# Tuning an antibody Fv against a Bacteroidota ester cyclase

The target is an ester cyclase from Bacteroidota, and the sequence used here may be only one domain of it. Its binding site combines a helix, the loop that follows, and a neighbouring stretch of strands and loops.

Target sequence: MIQFITGFHRAFSNISVQIHEVIGEANKVSLRKTITATHTGAFMGKAPTGKKVEMNVIEIDVLKDGRITDHWSRNDFMQVVQTL

Starting Fv: VH: EVQLQQSGPELVQPGASVKISCKTSGYTFTEALMHWVKQSHGKSLEWIGGIFTTTDNTSYKQSFKDKATLTVDKSSSTAYMELNSLTSEDSAVYYCATGNLEYWGQGTLVTVSA VL: DILLTQSPAILSVSPGERVSFSCRASQSIYEALHWFQQRINGSPRLLIEYGTDLASGIPSRFSGSGSGTDFTLTINSVESEDIADYYCQQHYKDPRTFGSGTKLEIK

Folding the sequences together gives this model.
Amino acid sequence: MIQFITGFHRAFSNISVQIHEVIGEANKVSLRKTITATHTGAFMGKAPTGKKVEMNVIEIDVLKDGRITDHWSRNDFMQVVQTL
Amino acid sequence: EVQLQQSGPELVQPGASVKISCKTSGYTFTEALMHWVKQSHGKSLEWIGGIFTTTDNTSYKQSFKDKATLTVDKSSSTAYMELNSLTSEDSAVYYCATGNLEYWGQGTLVTVSA
Amino acid sequence: DILLTQSPAILSVSPGERVSFSCRASQSIYEALHWFQQRINGSPRLLIEYGTDLASGIPSRFSGSGSGTDFTLTINSVESEDIADYYCQQHYKDPRTFGSGTKLEIK
Repeated sequence: MIQFITGFHRAFSNISVQIHEVIGEANKVSLRKTITATHTGAFMGKAPTGKKVEMNVIEIDVLKDGRITDHWSRNDFMQVVQTL
Repeated sequence: EVQLQQSGPELVQPGASVKISCKTSGYTFTEALMHWVKQSHGKSLEWIGGIFTTTDNTSYKQSFKDKATLTVDKSSSTAYMELNSLTSEDSAVYYCATGNLEYWGQGTLVTVSA
Repeated sequence: DILLTQSPAILSVSPGERVSFSCRASQSIYEALHWFQQRINGSPRLLIEYGTDLASGIPSRFSGSGSGTDFTLTINSVESEDIADYYCQQHYKDPRTFGSGTKLEIK
């Protein structure tokens, strides 16, 4: 399951996800992944540029009865925005 | 008022090229994604590609990659699409659009003679 | 390429009736879907952006709902000026694609 910041898809298209690691322990799963996209819409005062961006994500999901009940993540999205 | 004014209709021979213009006014051209769309008679709309006026980056649908060339002239706020090696399959109305597809040109009819 | 399937191909209703248009995506496109109206001999007109947001200048009788793969455009009381073709369009992934359209007829 990929979760995006509210409004991400309004400004970014061609989203691709590459999962690099999956680590599980008990009812927790950790993922390290890269999300790539193209800047196709206005975002935080920046006009669309057509630039490709790469966001790195580490997340932890807690599972109960086959469902995610908790989610934590860190990513470098703000640094990516500065390249626009 | 935002306006996208396209060049007039074209009647052309097979194998020829045509260059369609799309002049914008009332919109900030240097901060736009300009789209081009094909509509054959009685058919749905087909995205051809787009050009980012900030960077001149382009994106094309694969089937149009060797058919269409998108350019911009920032000094005249005009986008262009050139279609080459025309065949009867290219007969259609062609639209330019921008502003996240809120603003559309009036369309340019291209007719390739049989 | 992301396929957008619109159904039905033709809707025929009386003035004042509620009508709904269906658009189904071949994969999740989240809310990256627009709806357009095209009257005969006219350019496409943006009605709904991002699945649910009413575009500027569009009458409030139009509304959009759905996300993911299933999207609906609704006219809550059809008027004669609504005779047109209606298209959905996704902007989640290139190439951008349109549905085949639904024609609205007024009895």

Numbering runs sequentially along each chain. Binder residues are labelled VH or VL, and residues without a chain label belong to the target. VL faces helical His9 and Arg10 and loop residues Ser13 and Asn14, while VH covers Thr40 and Ala47 through Gly50.

All structures and binding changes described here are computational predictions, not experimental observations. In each round, a script applies swaps to the best design so far, called the current lead.

## Round 1: VL 30 and 32

VL p.Tyr30Arg replaces a ring resting on His9, and VL p.Ala32Leu replaces a side chain with no steady contact. Computed against the starting design, the pair is positive for binding and becomes the current lead.

VL Arg30 packs against His9 and hydrogen-bonds to it, while VL Leu32 reaches both His9 and Arg10. Better coverage of the helix probably outweighs the packing lost between VL Glu31 and His9 and between VL Tyr92 and Ile15.

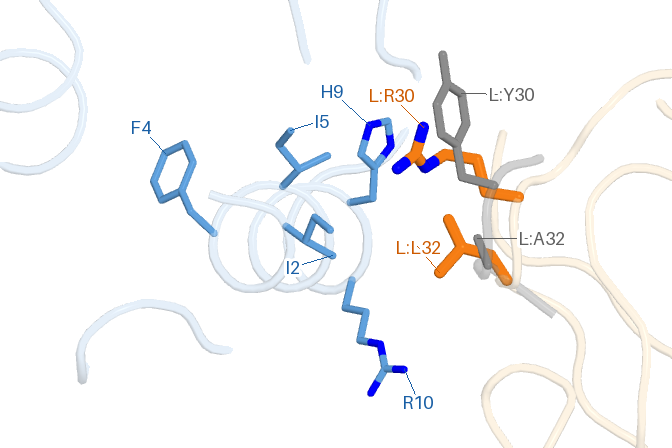
VL p.Tyr30Arg and p.Ala32Leu near His9 and Arg10, with old side chains gray, new ones orange and target residues blue. Each close-up shows one of several predicted models, with close polar atoms joined by dashes; the text follows the consensus of the predictions, so the two can differ.

## Round 2: VH 55 and VL 50

VH p.Thr55Leu changes a residue that packs on Thr49 and hydrogen-bonds to its backbone. VL p.Tyr50Met removes a ring lying against Arg10. These swaps likely make the Fv a far looser binder than the current lead.

The variant has no reliable modelled position. Leucine lacks threonine's hydroxyl, a plausible cost, but either swap could be responsible.

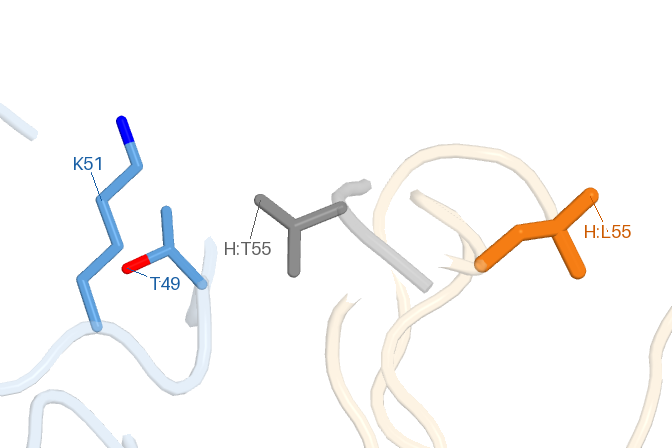
VH p.Thr55Leu near Thr49 and Lys51, overlaid on the lead's pose.

## Round 3: VL 32 and 92

VL p.Leu32His alters the packing on His9 and Arg10, and VL p.Tyr92Glu changes a residue bonded backbone to backbone with Asn14. Against the current lead, the pair likely loses on binding.

VL Glu92 keeps the backbone bond. VL His32 still packs on Arg10 and bonds to the His9 backbone, and VL Arg30 and VL Tyr50 also gain bonds to the target's backbone. However, VL Glu31 loses a salt bridge to Arg10, and VL His91 loses its bond to Ser13. The new bonds apparently do not compensate.

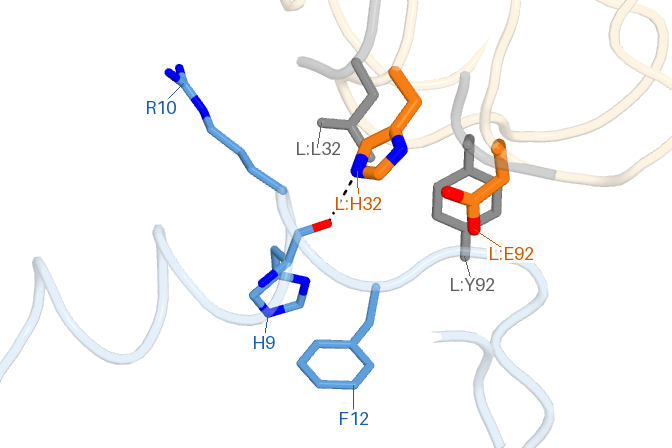
VL p.Leu32His and p.Tyr92Glu, with His9, Arg10 and Phe12.

## Round 4: VL 53 and 93

VL p.Asp53Met removes a salt-bridge partner of Arg10, and VL p.Lys93Ile replaces a residue that only grazes Asn14. According to the model, the pair likely diminishes binding sharply.

No dependable complex emerges. Trading two charged residues for greasy ones may suit this polar surface poorly, though their effects cannot be separated.

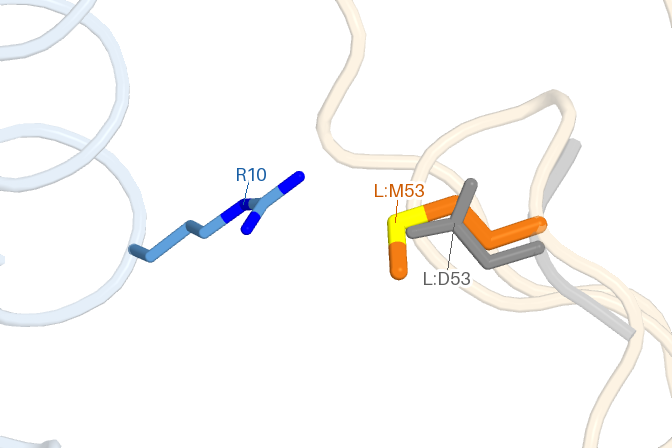
VL p.Asp53Met beside Arg10.

## Round 5: VL 30 and 32

VL p.Arg30Leu replaces a residue that packs and hydrogen-bonds with His9, while VL p.Leu32Tyr enlarges the side chain against His9 and Arg10. The predicted verdict is an impaired binder.

VL Leu30 hardly reaches His9. VL Tyr32 packs on His9 and Ser13 and bonds to the backbones of His9 and Phe12, and VL Glu31 gains a bond to His9. Yet the same salt bridge and Ser13 bond disappear as in round 3, suggesting that a ring at VL 32 displaces its neighbours.

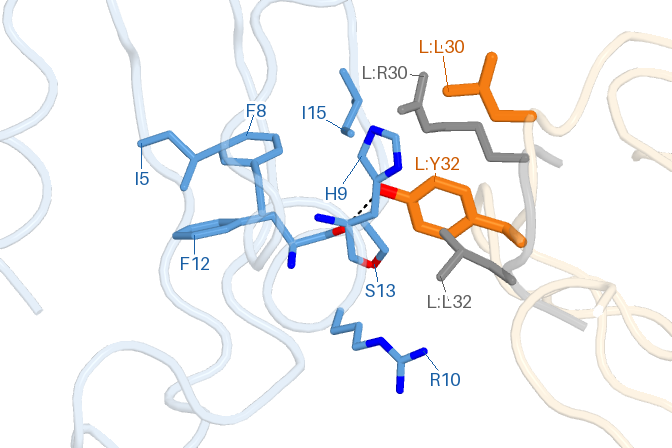
VL p.Arg30Leu and p.Leu32Tyr, with His9, Arg10, Phe12 and Ser13.

## Round 6: VL 32 and 50

VL p.Leu32His and VL p.Tyr50Asp change two residues that pack on Arg10, the former also touching His9. Predicted affinity decreases steeply relative to the current lead.

The model cannot place this variant with confidence. VL His32 allowed a pose in round 3, so suspicion falls on VL Asp50, whose charge may be no substitute for a broad ring against arginine.

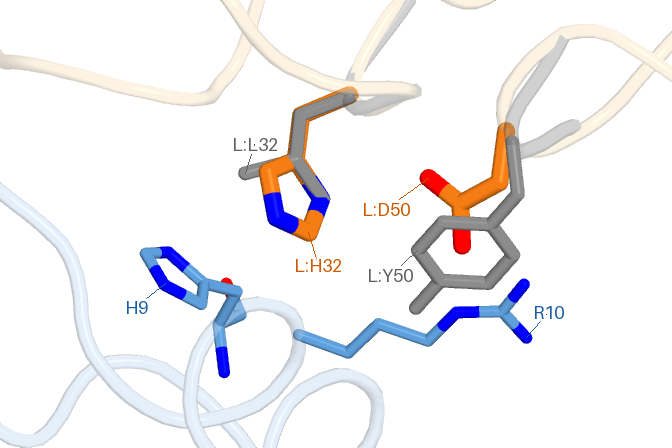
VL p.Leu32His and p.Tyr50Asp near His9 and Arg10, overlaid on the lead's pose.

## Round 7: VH 57 and VL 32

VH p.Asn57Ile removes an amide bonded to the Thr49 backbone, and VL p.Leu32Tyr again changes the packing on His9 and Arg10. Computed against the current lead, the outcome is strongly negative for binding.

The arrangement of the complex is uncertain. Isoleucine's side chain cannot hydrogen-bond, which may compound any crowding from the tyrosine.

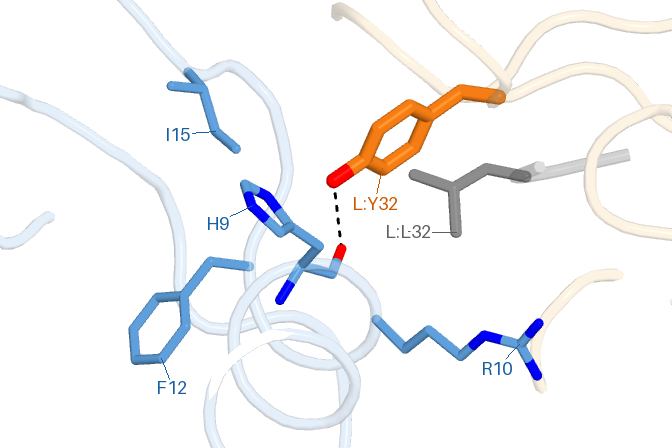
VL p.Leu32Tyr, with His9, Arg10, Phe12 and Ile15.

## Round 8: VH 52 and VL 93

VH p.Phe52Asn removes a ring packed against Thr40, Pro48, Thr49 and Gly50. VL p.Lys93Arg changes a residue at the fringe of Asn14. The pair likely makes a much looser binder.

No trustworthy pose results. Since the VL swap conserves charge, the likelier cause is that a small amide cannot cover the surface the ring did.

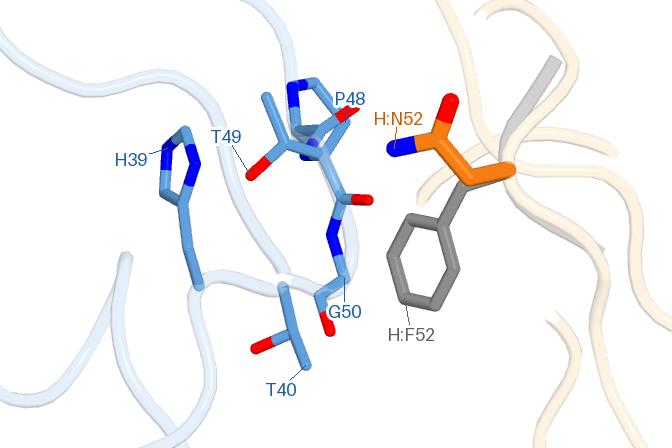
VH p.Phe52Asn near Thr40 and Pro48 through Gly50, overlaid on the lead's pose.

## Round 9: VH 52 and VL 92

VH p.Phe52Tyr adds a hydroxyl to the same ring, and VL p.Tyr92Lys changes the residue whose backbone pairs with Asn14. Against the current lead, the pair likely wins on binding, and both swaps are carried forward.

Both positions keep their contacts. VL Glu31 gains packing on Arg10, while VL Arg30 loses its hydrogen bond to His9 and VL Asp53 its salt bridge to Arg10. These shifts do not clearly explain the gain.

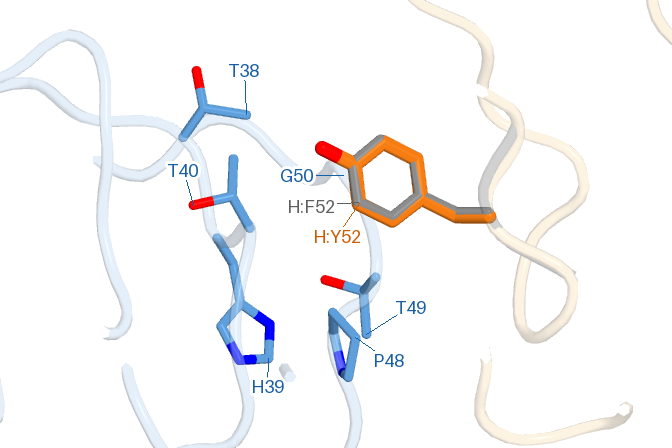
VH p.Phe52Tyr, with Thr40, Pro48, Thr49 and Gly50.

## Round 10: VH 31 and VL 50

VH p.Glu31Trp changes the residue touching Ala47, and VL p.Tyr50Gln replaces the ring on Arg10. The model indicates that the pair likely diminishes binding greatly.

It finds no convincing placement. Tryptophan may be too bulky beside Ala47, or glutamine may offer Arg10 too little surface.

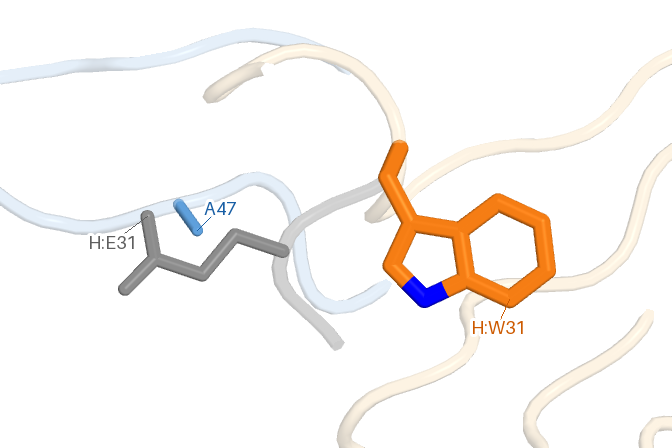
VH p.Glu31Trp beside Ala47, overlaid on the lead's pose.

## Round 11: VL 30 and 93

VL p.Arg30Gln shortens a side chain packed on His9, and VL p.Lys93Tyr replaces one that brushes Asn14. This variant is predicted to be an impaired binder.

VL Gln30 trades packing for a hydrogen bond to His9, and VL Tyr93 remains peripheral. Packing also lapses between VH Asn57 and Gly50 and between VL Glu31 and Arg10, so a less snug fit may be the cause.

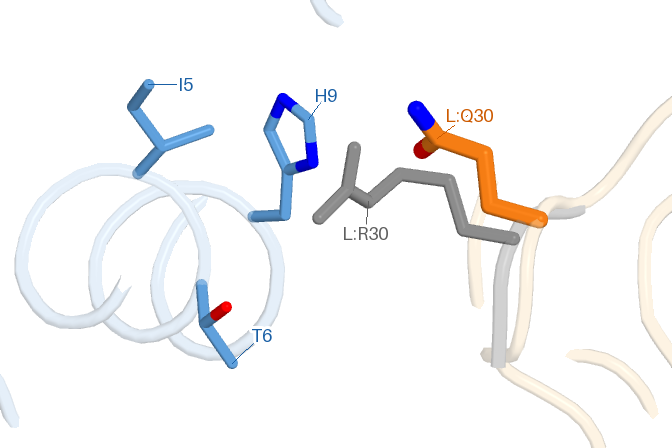
VL p.Arg30Gln, with Ile5, Thr6 and His9.

## Round 12: VL 50 and 53

VL p.Tyr50Met replaces the ring on Arg10, and VL p.Asp53Glu lengthens an acid now only just touching it. With the current lead as reference, predicted affinity decreases.

VL Met50 packs on Arg10 and VL Glu53 forms a salt bridge to it. However, VL Glu31 loses both its packing and its bridge there, and VH Asn57 slips off Gly50. The new bridge seems insufficient to offset these losses.

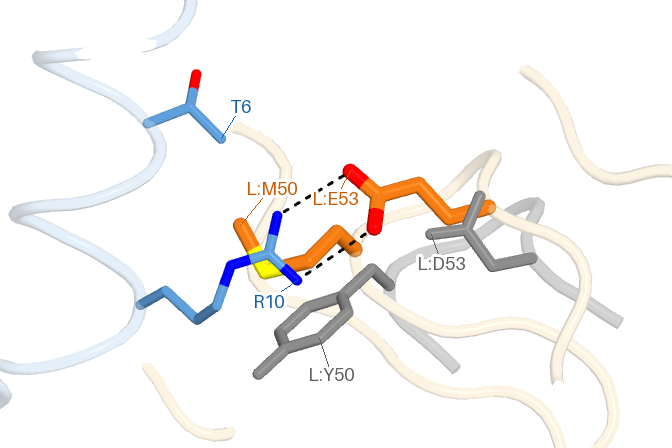
VL p.Tyr50Met and p.Asp53Glu, with Thr6 and Arg10.

## Round 13: VH 28 and VL 94

VH p.Thr28Asn changes a residue with no steady contact. VL p.Asp94Glu lengthens one that packs on Asn14 and hydrogen-bonds to it through backbone and side chain. The computed outcome is positive for binding, and this variant becomes the current lead.

VL Glu94 keeps the same interactions, and VH Asn28 makes no lasting contact. The longer acid may meet Asn14 more comfortably, but the contacts reveal no clear cause.

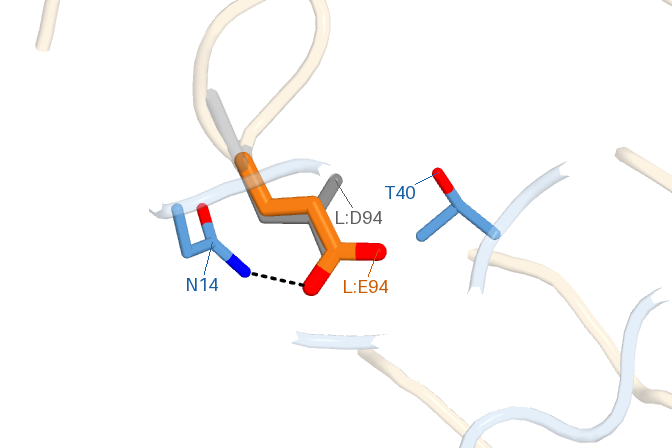
VL p.Asp94Glu, with Asn14 and Thr40.

## Round 14: VH 53 and 99

VH p.Thr53Val and VH p.Gly99Asn change residues that have no consistent hold on the target. The pair likely leaves the binder neither tighter nor looser, so the current lead stays.

VH Val53 still makes no steady contact, VH Asn99 skims Pro48, and VH Asn57 loses its packing on Gly50. Both swapped positions appear peripheral.

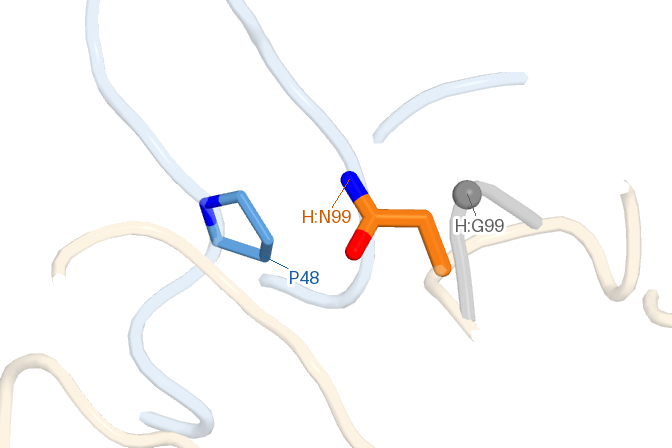
VH p.Gly99Asn beside Pro48.

## Round 15: VL 31 and 53

VL p.Glu31Asp shortens an acid that packs and forms a salt bridge with Arg10, while VL p.Asp53Glu extends one at the edge of its reach. Against the current lead, the pair likely ties on binding and is not kept.

Both acids now bridge to Arg10, but the packing from VL 31 is gone, so gain and loss may cancel. Because VL Glu53 is tolerated here, VL Met50 looks the likelier liability in round 12.

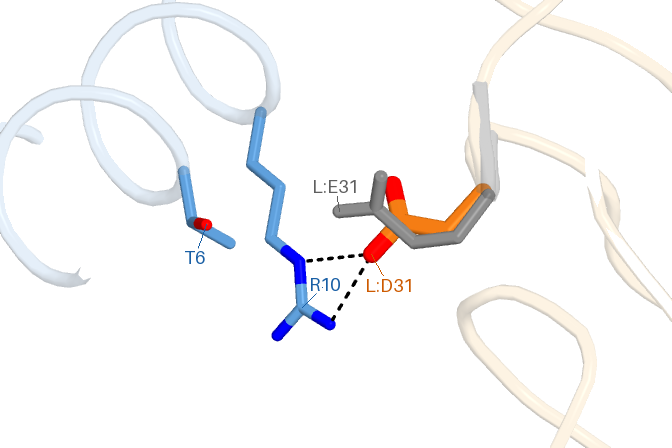
VL p.Glu31Asp, with Thr6 and Arg10.

## Round 16: VH 55 and 57

VH p.Thr55Asp and VH p.Asn57Ser replace two residues bonded to the Thr49 backbone, which also pack on Thr49 and Gly50, respectively. In the model, the pair likely diminishes binding severely.

The Fv's position is unresolved. Polarity alone seems insufficient, probably because bonding to this backbone requires the right reach and geometry.

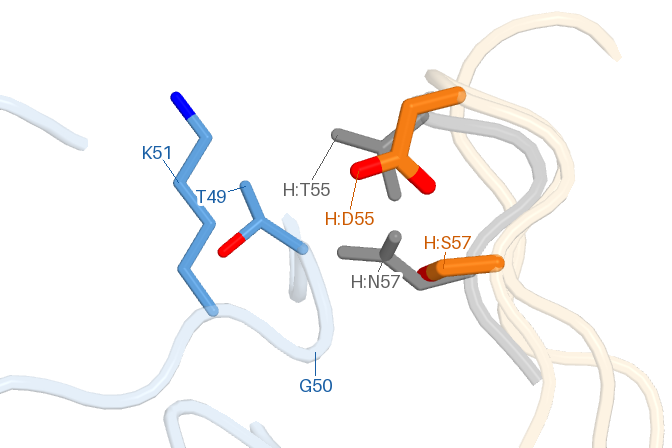
VH p.Thr55Asp and p.Asn57Ser near Thr49, Gly50 and Lys51, overlaid on the lead's pose.

## Round 17: VH 52 and 54

VH p.Tyr52Gln removes the ring covering Thr40 and Pro48 through Gly50, and VH p.Thr54Phe removes a hydroxyl bonded to the Pro48 backbone. The predicted verdict is a badly impaired binder, and the current lead stands.

No credible complex is found. As in round 8, an amide may be a poor replacement for the ring, though the bulky VH Phe54 could also be responsible.

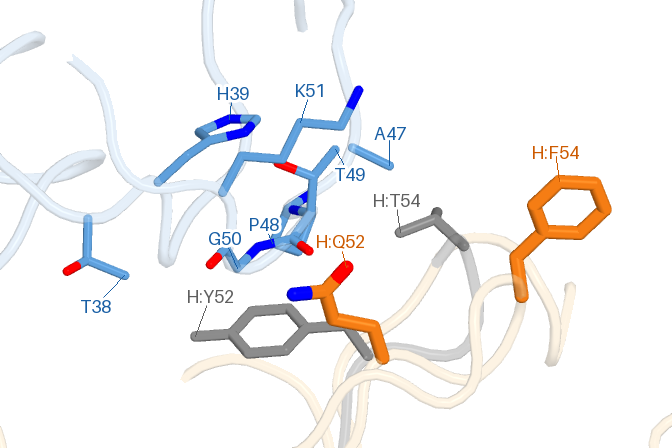
VH p.Tyr52Gln and p.Thr54Phe near Pro48, Thr49 and Gly50, overlaid on the lead's pose.

## The resulting design

The best design comes from round 13. It combines VH p.Thr28Asn and p.Phe52Tyr with VL p.Tyr30Arg, p.Ala32Leu, p.Tyr92Lys and p.Asp94Glu. It is predicted to bind far better than the starting Fv, with moderate confidence in the modelled interface.

Final sequence: VH: EVQLQQSGPELVQPGASVKISCKTSGYNFTEALMHWVKQSHGKSLEWIGGIYTTTDNTSYKQSFKDKATLTVDKSSSTAYMELNSLTSEDSAVYYCATGNLEYWGQGTLVTVSA VL: DILLTQSPAILSVSPGERVSFSCRASQSIRELLHWFQQRINGSPRLLIEYGTDLASGIPSRFSGSGSGTDFTLTINSVESEDIADYYCQQHKKEPRTFGSGTKLEIK

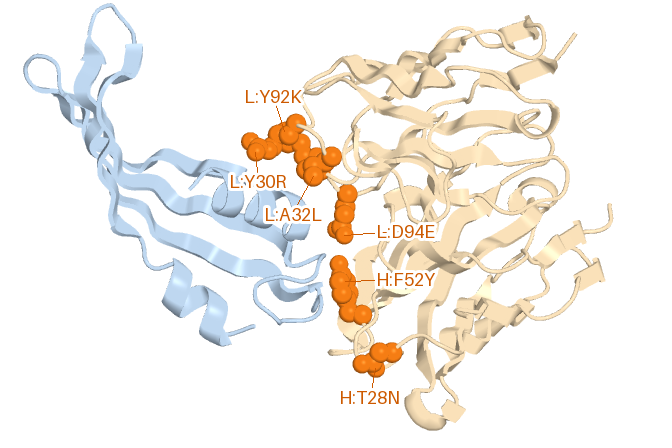
The whole final complex, with the target pale blue, the binder pale orange and side chains that differ from the start as orange spheres.

## What this target wants

Because the swaps come in pairs, individual preferences remain inferences. At the His9–Arg10 helix, the predictions favor arginine at VL 30, leucine at VL 32 and tyrosine at VL 50 for packing, with an acid at VL 31 to pair with Arg10. At Ser13 and Asn14, they favor preserving the backbone bonds from VL 91, 92 and 94, with lysine at VL 92 and glutamate at VL 94 in the best design.

Over Thr40 and Pro48 through Gly50, the predictions favor an aromatic ring at VH 52, with VH Thr54, Thr55 and Asn57 bonding to the target's backbone. They argue against replacing those three residues, removing the rings at VH 52 or VL 50, or putting a ring at VL 32. Extra hydrogen bonds or salt bridges bring no predicted gain in the variants that give up existing contacts with Arg10 to make them.